# Reading a nanobody interface on a Jannaschia ASCH domain

An arginine in a loop just beyond an alanine-rich helix was the landmark of this site, offering a binder both a positive charge and a long stem to pack against. The target was an ASCH domain protein from Jannaschia, and the binder was a nanobody (VHH), numbered here sequentially along its chain. All structures and binding outcomes were computed, and none was measured.

Target sequence: MTSLQEIVDANPEAETFRFGDDAARCDAILALVRSGRKTATCEAARHYGPRGDAWPEVGRRDVALDWDGTPALMVETVAVETRRWSEMDEAFVAAQGEFRDLAHWQKVYRPYFAATGGWSDDMKIMCETFRMVEDYAGKAP

Starting nanobody: EVQLVESGGGLVQAGGSLRLSCVASGITSISDVMAWYRQPPGNERDWVATIVDDNTYYADSVKGRFTVSRDNAKNTLYLQMNSLEPEDTATYYCWDLIYDIWGQGTLVTVSS

Backbone model:
Amino acid sequence: MTSLQEIVDANPEAETFRFGDDAARCDAILALVRSGRKTATCEAARHYGPRGDAWPEVGRRDVALDWDGTPALMVETVAVETRRWSEMDEAFVAAQGEFRDLAHWQKVYRPYFAATGGWSDDMKIMCETFRMVEDYAGKAP
Amino acid sequence: EVQLVESGGGLVQAGGSLRLSCVASGITSISDVMAWYRQPPGNERDWVATIVDDNTYYADSVKGRFTVSRDNAKNTLYLQMNSLEPEDTATYYCWDLIYDIWGQGTLVTVSS
Repeated sequence: MTSLQEIVDANPEAETFRFGDDAARCDAILALVRSGRKTATCEAARHYGPRGDAWPEVGRRDVALDWDGTPALMVETVAVETRRWSEMDEAFVAAQGEFRDLAHWQKVYRPYFAATGGWSDDMKIMCETFRMVEDYAGKAP
Repeated sequence: EVQLVESGGGLVQAGGSLRLSCVASGITSISDVMAWYRQPPGNERDWVATIVDDNTYYADSVKGRFTVSRDNAKNTLYLQMNSLEPEDTATYYCWDLIYDIWGQGTLVTVSS
């Protein structure tokens, strides 16, 4: 079992994060990444900057944790772009793996963005494509 | 309205088998990401098994004894439970990640 300390030592720029907002959703999303179904994620662009999270950079590797904090996966950023809400499309939504279609994505994300800083048709969204580069042993859902 | 309904639970003796079903209604097909959880009496809900497309994943406590599968033509998720033990006694729930819905549960009681 590879410890978090070993991973951080080998990857000093890596950040840790969890997918989802509870244990069941975290488990499911990790399975989506392991299967290859999920290769993209997004977040409101206002979340990033000097007082927020670092903007994703192509080639950066970060560690997805399972819900209890054990290292689950290492992912590498493959592409980053900014889109407006109105520019979101079916292809990017399909790559997120968690949604039926664009309409479903909008139904989930519109309330989320409204509750976390405001929603508008022209708001900017960070759109990241990534790949799994390491699977740290299968605490799989 | 989208609903999941579990069935197939009941009383079974240790060493026995049961097959649970989870039928979805209000949608054209069950999602590619489905899971089984269980809640033993007086305890929290525990993960049992997950299916993502063709890949299956199991909790260590059930690996080798339980098999998750689905039949897309019947819009149904299954959990085949073999070599049941008293510790498997629980209410079993199915979960669809995409629709983010849980079934109401089906009780499995394993007697010694």

That arginine was the target's R37, and the binder's D32 and D53 began with salt bridges to it. The binder's CDR3 reached the target's helix around R25 and its loop from E98 to R100. Each candidate was built on the baseline, the best design up to that point, and compared with it.

## CDR3 and the rim around the target's R37

I98F changed a CDR3 isoleucine that packed against the target's E98 and R100 and made a backbone hydrogen bond to H104. With this edit, the binder was predicted to rank far above the baseline. The phenylalanine kept those contacts, reached the target's F99 and added a backbone hydrogen bond to R100. Elsewhere, the binder's W47 met the target's K139, while its N55 and Y57 engaged S35. A broad ring probably covered the loop better than a branched chain could. I98F was carried forward.

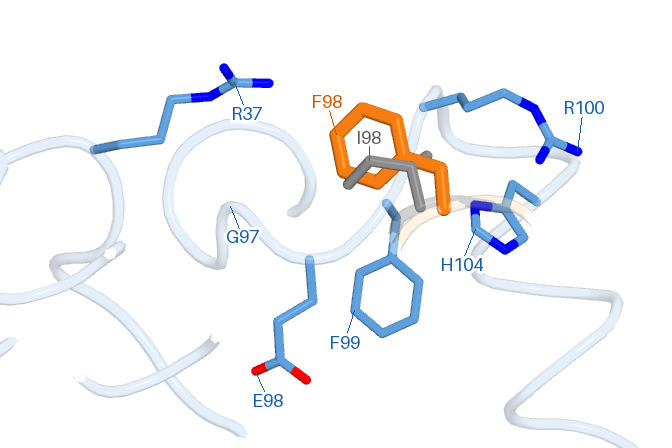
I98F near the target's E98, F99, R100 and H104, with the old side chain in gray, the new one in orange and target residues in blue. In every panel, a dashed line is a polar contact in that particular model; a bond that most other predictions lack is treated as absent in the text.

D53N and W95Y came together. The binder's D53 had its salt bridge to the target's R37, and W95 lay against the target's A24, R25 and A28. When both were applied, predicted binding fell sharply. No reliable pose emerged, so there were no new contacts to read. Losing the charge, shrinking the ring or both could have been responsible.

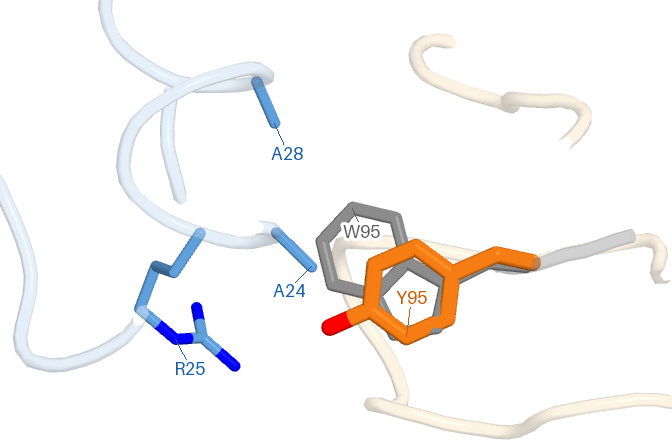
W95Y near the target's A24, R25 and A28, with the variant laid onto the earlier design's pose.

D32P and N55Y altered a CDR1 aspartate that packed and paired with the target's R37, and a CDR2 asparagine that touched the target's S35 and P141. The computed verdict was a probably better binder. Proline still packed on R37 without the salt bridge, tyrosine kept the asparagine's partners, and the binder's W47 left K139. Proline may have stiffened its loop, or tyrosine may have buried more surface, but neither was tested alone. Both entered the baseline.

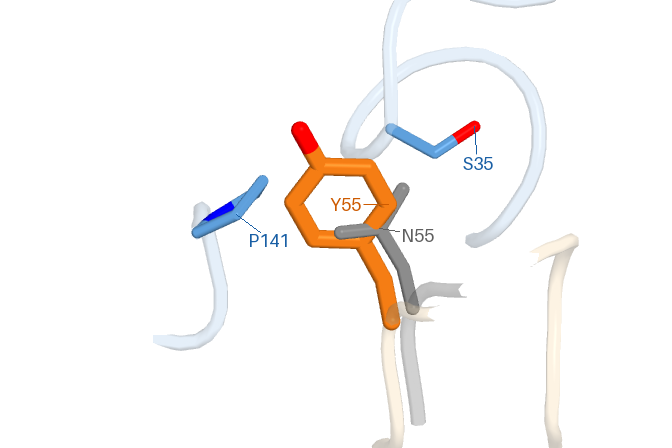
N55Y beside the target's S35 and P141.

## The target's helix and the CDR2 edge

V33L lengthened a CDR1 valine that rested on the target's L32. Modelled engagement of the target stayed about the same. Leucine reached A28 as well, but the binder's L97 traded the target's R25 and A28 for L32, and W95 lost A24. The packing seemed to have been redistributed with no net gain, so the baseline stayed.

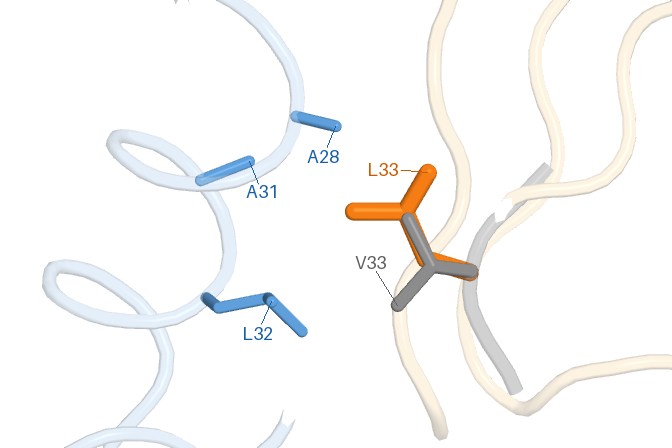
V33L facing the target's A28, A31 and L32.

W95I replaced the binder's tryptophan over the target's A24 and A28. For this candidate, predicted binding was much lower, and the complex could not be placed with confidence. Alanines leave a helix face open to a large, flat side chain. Isoleucine was hydrophobic too, but probably could not cover the same area.

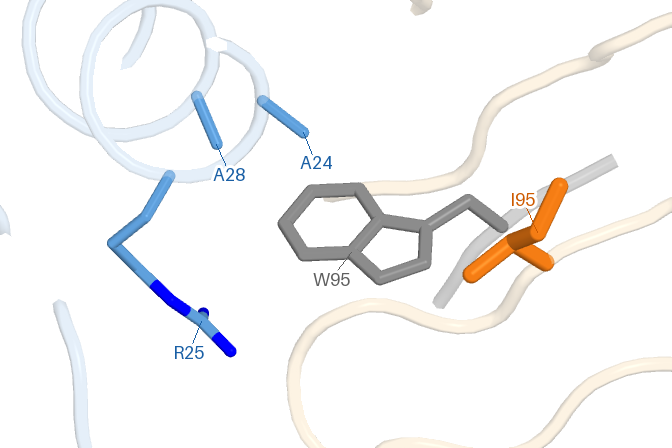
W95I against the target's A24, R25 and A28.

V52I and Y55W enlarged two CDR2 residues. The valine had touched the target's A31, S35 and R37, and the tyrosine its S35 and P141. The pair appeared to compromise predicted binding severely. Isoleucine packed on A31 and L32, and tryptophan kept only P141. The binder's Y57 also lost the target's R34 and its hydrogen bond to the S35 backbone. Extra bulk from either edit may have pushed CDR2 off the end of the helix.

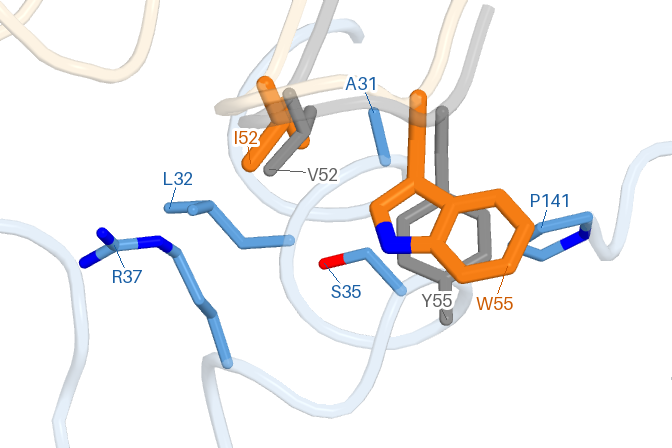
V52I and Y55W among the target's A31, L32, S35, R37 and P141.

Y58L and F98W changed a CDR2 tyrosine with no steady target contact and the phenylalanine lying on the target's E98, F99 and R100. This candidate was predicted to rank alongside the baseline. Leucine found no steady partner either. Tryptophan lost E98, kept F99 and R100, and made backbone hydrogen bonds to R100 and H104. The loop seemed to accept a larger aromatic ring without rewarding it, and neither edit was kept.

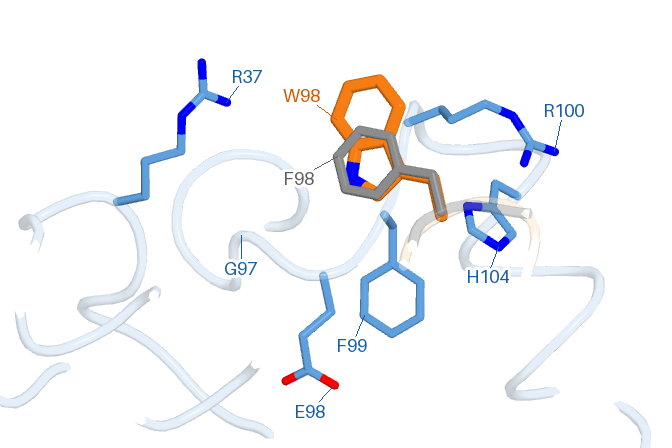
F98W beside the target's E98, F99, R100 and H104.

V33L was then paired with W95Y, changing the binder residues that sat on the target's L32 and on its A24 and A28, respectively. With both applied, expected binding dropped steeply, and no dependable pose was found. Since V33L alone had been neutral, W95Y was the likelier cause. A smaller, more polar ring apparently could not stand in for tryptophan.

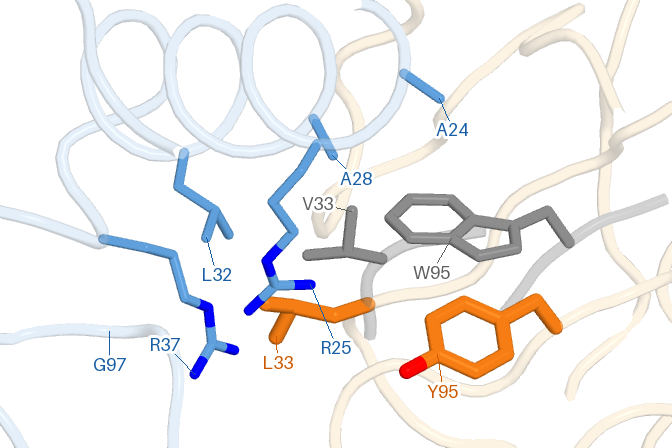
V33L and W95Y near the target's A24, R25, A28 and L32.

Y55S and Y57G removed two CDR2 rings. Y55 had packed on the target's S35 and P141, while Y57 touched A31, R34, K139 and P141 and hydrogen-bonded to the S35 backbone. The prediction marked this as a probably worse binder. Serine retained only P141, and glycine merely grazed A140 and P141. The lost packing and hydrogen bond plausibly explained the decline, though each edit's share was unclear.

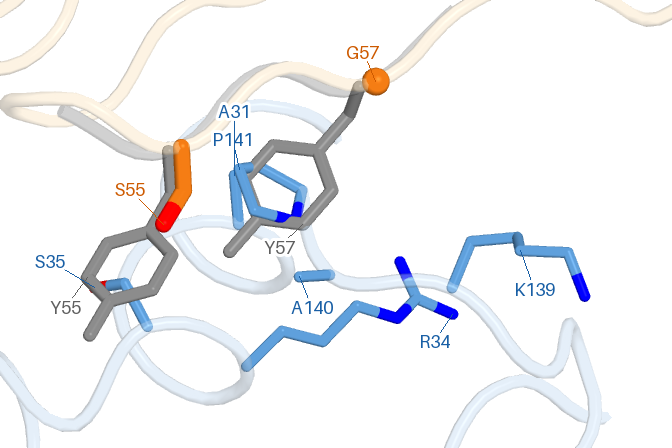
Y55S and Y57G near the target's A31, R34, S35, K139, A140 and P141.

Y55R changed only the binder's tyrosine on the target's S35 and P141. Modelled engagement waned greatly. Arginine kept S35 but lost P141, the binder's V52 came away from R37, and Y57 lost its hydrogen bond to S35. With the target's R34, R37 and K139 around this edge, another positive charge may have been repelled, unsettling the neighboring contacts.

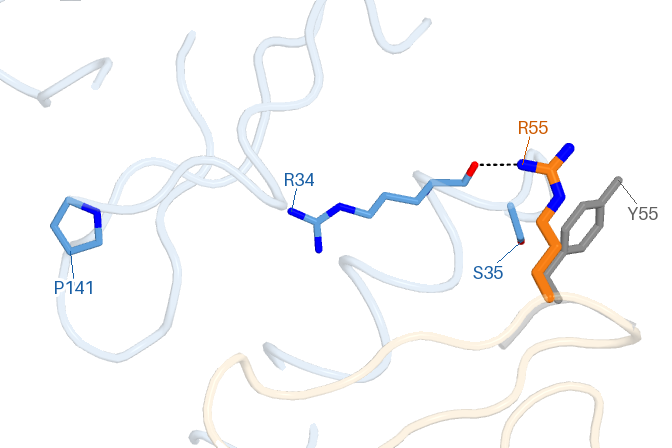
Y55R beside the target's R34, S35 and P141.

## Around the target's R25 and its nearby loop

V33L and D100S changed the binder's valine on the target's L32 and the CDR3 aspartate that formed a salt bridge with the target's R25. For this pair, predicted binding was higher. Leucine covered A28 and L32, and serine hydrogen-bonded to R25. The binder's W47 gained K139 and A140 and its W95 gained R25, while Y55 lost P141 and L97 lost its packing on R25 and A28.

The earlier neutral result for V33L pointed toward D100S or the combination, but serine was never tested alone. An exposed salt bridge can yield little once both charges shed water, so a small neutral partner may have served better. Both edits joined the baseline.

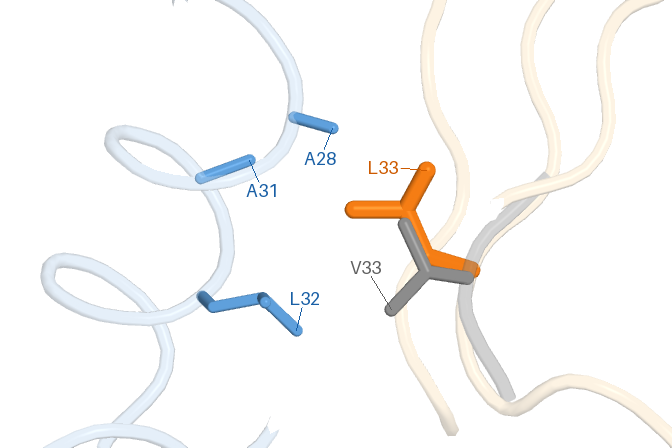
V33L beside the target's A28, A31 and L32.

W95T and Y99W altered the binder's tryptophan on the target's A24, R25 and A28, and a tyrosine that only brushed the target's R100. Together they appeared to damage predicted binding badly, leaving no trustworthy pose. Y99W could not be judged separately. Every replacement of W95 had come with the same loss of pose, which suggested that its large ring anchored the binder.

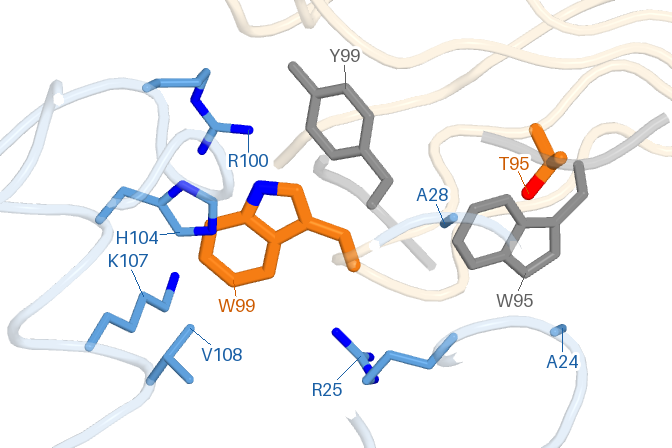
W95T and Y99W near the target's A24, R25, A28, R100 and H104.

L97F and F98S changed adjacent CDR3 residues. The leucine packed on the target's L32 and made a backbone hydrogen bond to R25, and the phenylalanine covered the target's E98, F99 and R100. This binder was predicted to rank far below the baseline. F97 kept the hydrogen bond and spread across R25, A28, I29, L32 and E98. S98 had only a backbone hydrogen bond to R100, and the binder's W47 lost K139 and A140. Uncovering the loop was a plausible cost, though the new ring might also have hurt.

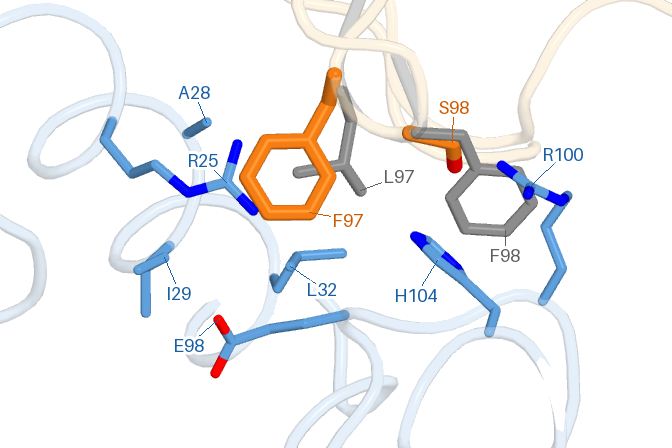
L97F and F98S among the target's R25, A28, I29, L32, E98 and R100.

L33Y and Y57D replaced the binder's leucine on the target's A28 and L32, and the tyrosine that packed on A31 and R34 and hydrogen-bonded to S35. When these were applied, predicted binding went down. Y33 touched A28 and A31 but left L32. D57 formed a salt bridge with the target's K139 and gave up the helix, while the binder's W47 lost K139 and A140. The new ion pair apparently did not repay the lost contacts.

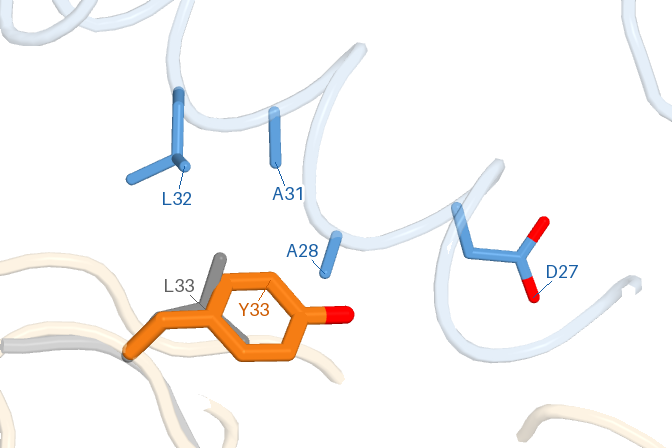
L33Y facing the target's D27, A28, A31 and L32.

F98I and S100G removed the binder's ring on the target's E98, F99 and R100, along with the serine that hydrogen-bonded to R25. The computed verdict was a probably much worse binder. Isoleucine packed only on R100, and glycine hardly reached R25. Undoing the beneficial I98F likely contributed, and glycine may have added to the cost by dropping the hydrogen bond and loosening CDR3.

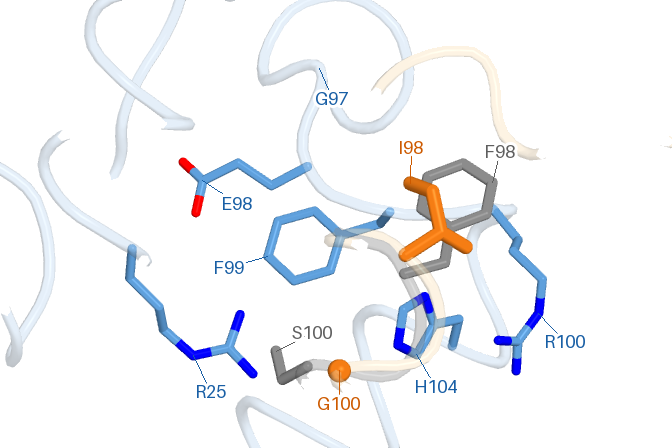
F98I and S100G near the target's R25, E98, F99 and R100.

## Along the helix from the target's R25 to S35

L33V and L97Y changed two binder leucines that shared the target's L32. L33 also touched A28, and L97 made its backbone hydrogen bond to R25. Modelled engagement weakened sharply. Valine kept both partners. Tyrosine packed on the target's R25, A28, I29 and E98 and hydrogen-bonded to E98, but lost L32 and the R25 bond. Valine had been acceptable at position 33 earlier, which made the new ring the stronger suspect.

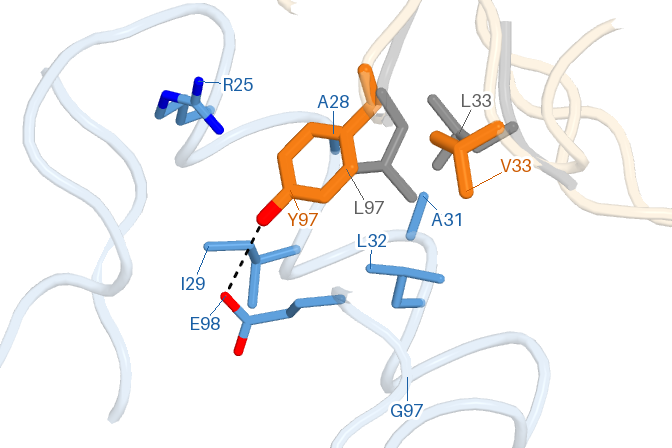
L33V and L97Y among the target's R25, A28, I29, L32 and E98.

L97F alone replaced the binder's leucine that packed on the target's L32 and bonded through its backbone to R25. For this edit, predicted binding was far lower. Phenylalanine touched R25, A28, I29, L32 and E98, yet the backbone bond disappeared. The binder's framework also lost the hydrogen bond from Y37 to the target's D27, and W47's packing on K139 and A140. A ring here probably wedged the binder into a poorer fit, so broader local contact came at a cost elsewhere.

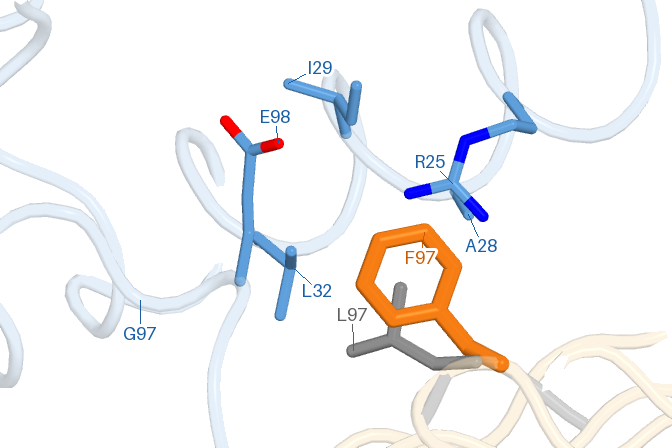
L97F against the target's R25, A28, I29, L32 and E98.

T50G and Y57F trimmed a CDR2 threonine that just reached the target's A31, and the tyrosine that packed on A31 and R34 and hydrogen-bonded to the S35 backbone. The pair appeared to cut predicted binding heavily. Glycine made no steady contact, and phenylalanine kept the packing without the hydrogen bond. The binder's W47 also lost A140, and L97 lost its bond to R25. The missing hydroxyl was a plausible cause, but glycine could also have destabilized CDR2.

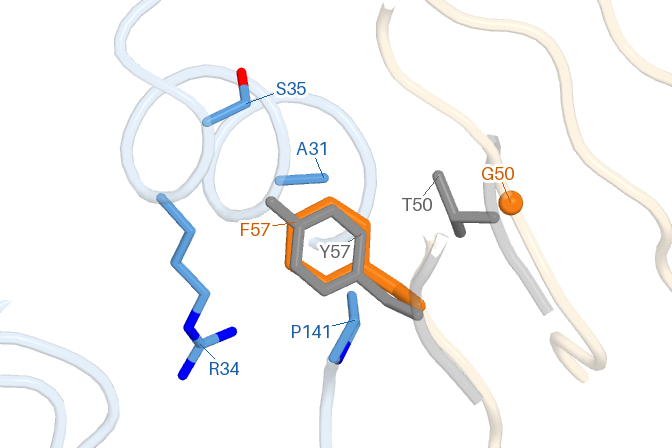
T50G and Y57F near the target's A31, R34, S35 and P141.

## What the target wants from a binder

The best design carried D32P, V33L, N55Y, I98F and D100S. It was predicted to rank far above the starting nanobody, with a confidently modelled interface.

Final sequence: EVQLVESGGGLVQAGGSLRLSCVASGITSISPLMAWYRQPPGNERDWVATIVDDYTYYADSVKGRFTVSRDNAKNTLYLQMNSLEPEDTATYYCWDLFYSIWGQGTLVTVSS

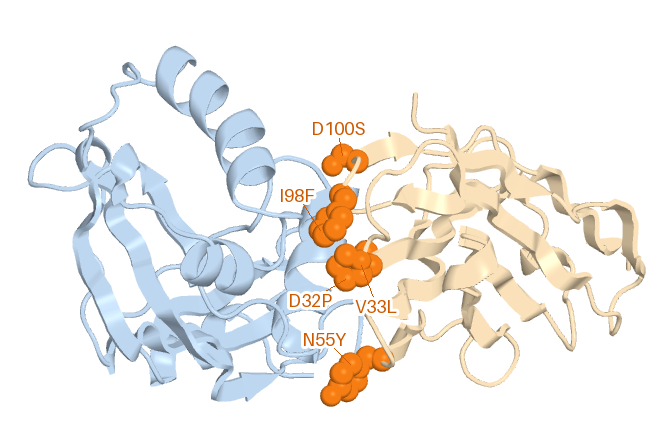
The whole final complex, with the target in pale blue, the binder in pale orange and side chains that differ from the start as orange spheres.

The predictions favored a CDR3 with tryptophan at 95 over the target's A24, R25 and A28, and leucine at 97 against its L32. They favored an aromatic at 98 on the target's E98 to R100 loop, where phenylalanine gave the clearest single gain and tryptophan seemed tolerated. Serine at binder position 100 partnered R25, and proline at 32 packed on R37, though each arrived with another edit.

Along the helix, the favored binder had a modest aliphatic residue at 33, valine at 52, and tyrosines at 55 and 57, with Y57 hydrogen-bonding to the target's S35 backbone. The binder's D53 kept its salt bridge to R37, although its value was never isolated. Framework residues Y37 and W47 reached the target's D27 and its K139 and A140, respectively.

The predictions argued against shrinking the binder's W95, putting a ring at 97, removing the ring at 98 or placing arginine at 55. With less certainty, they also disfavored enlarging positions 52 and 55 together or giving up Y57.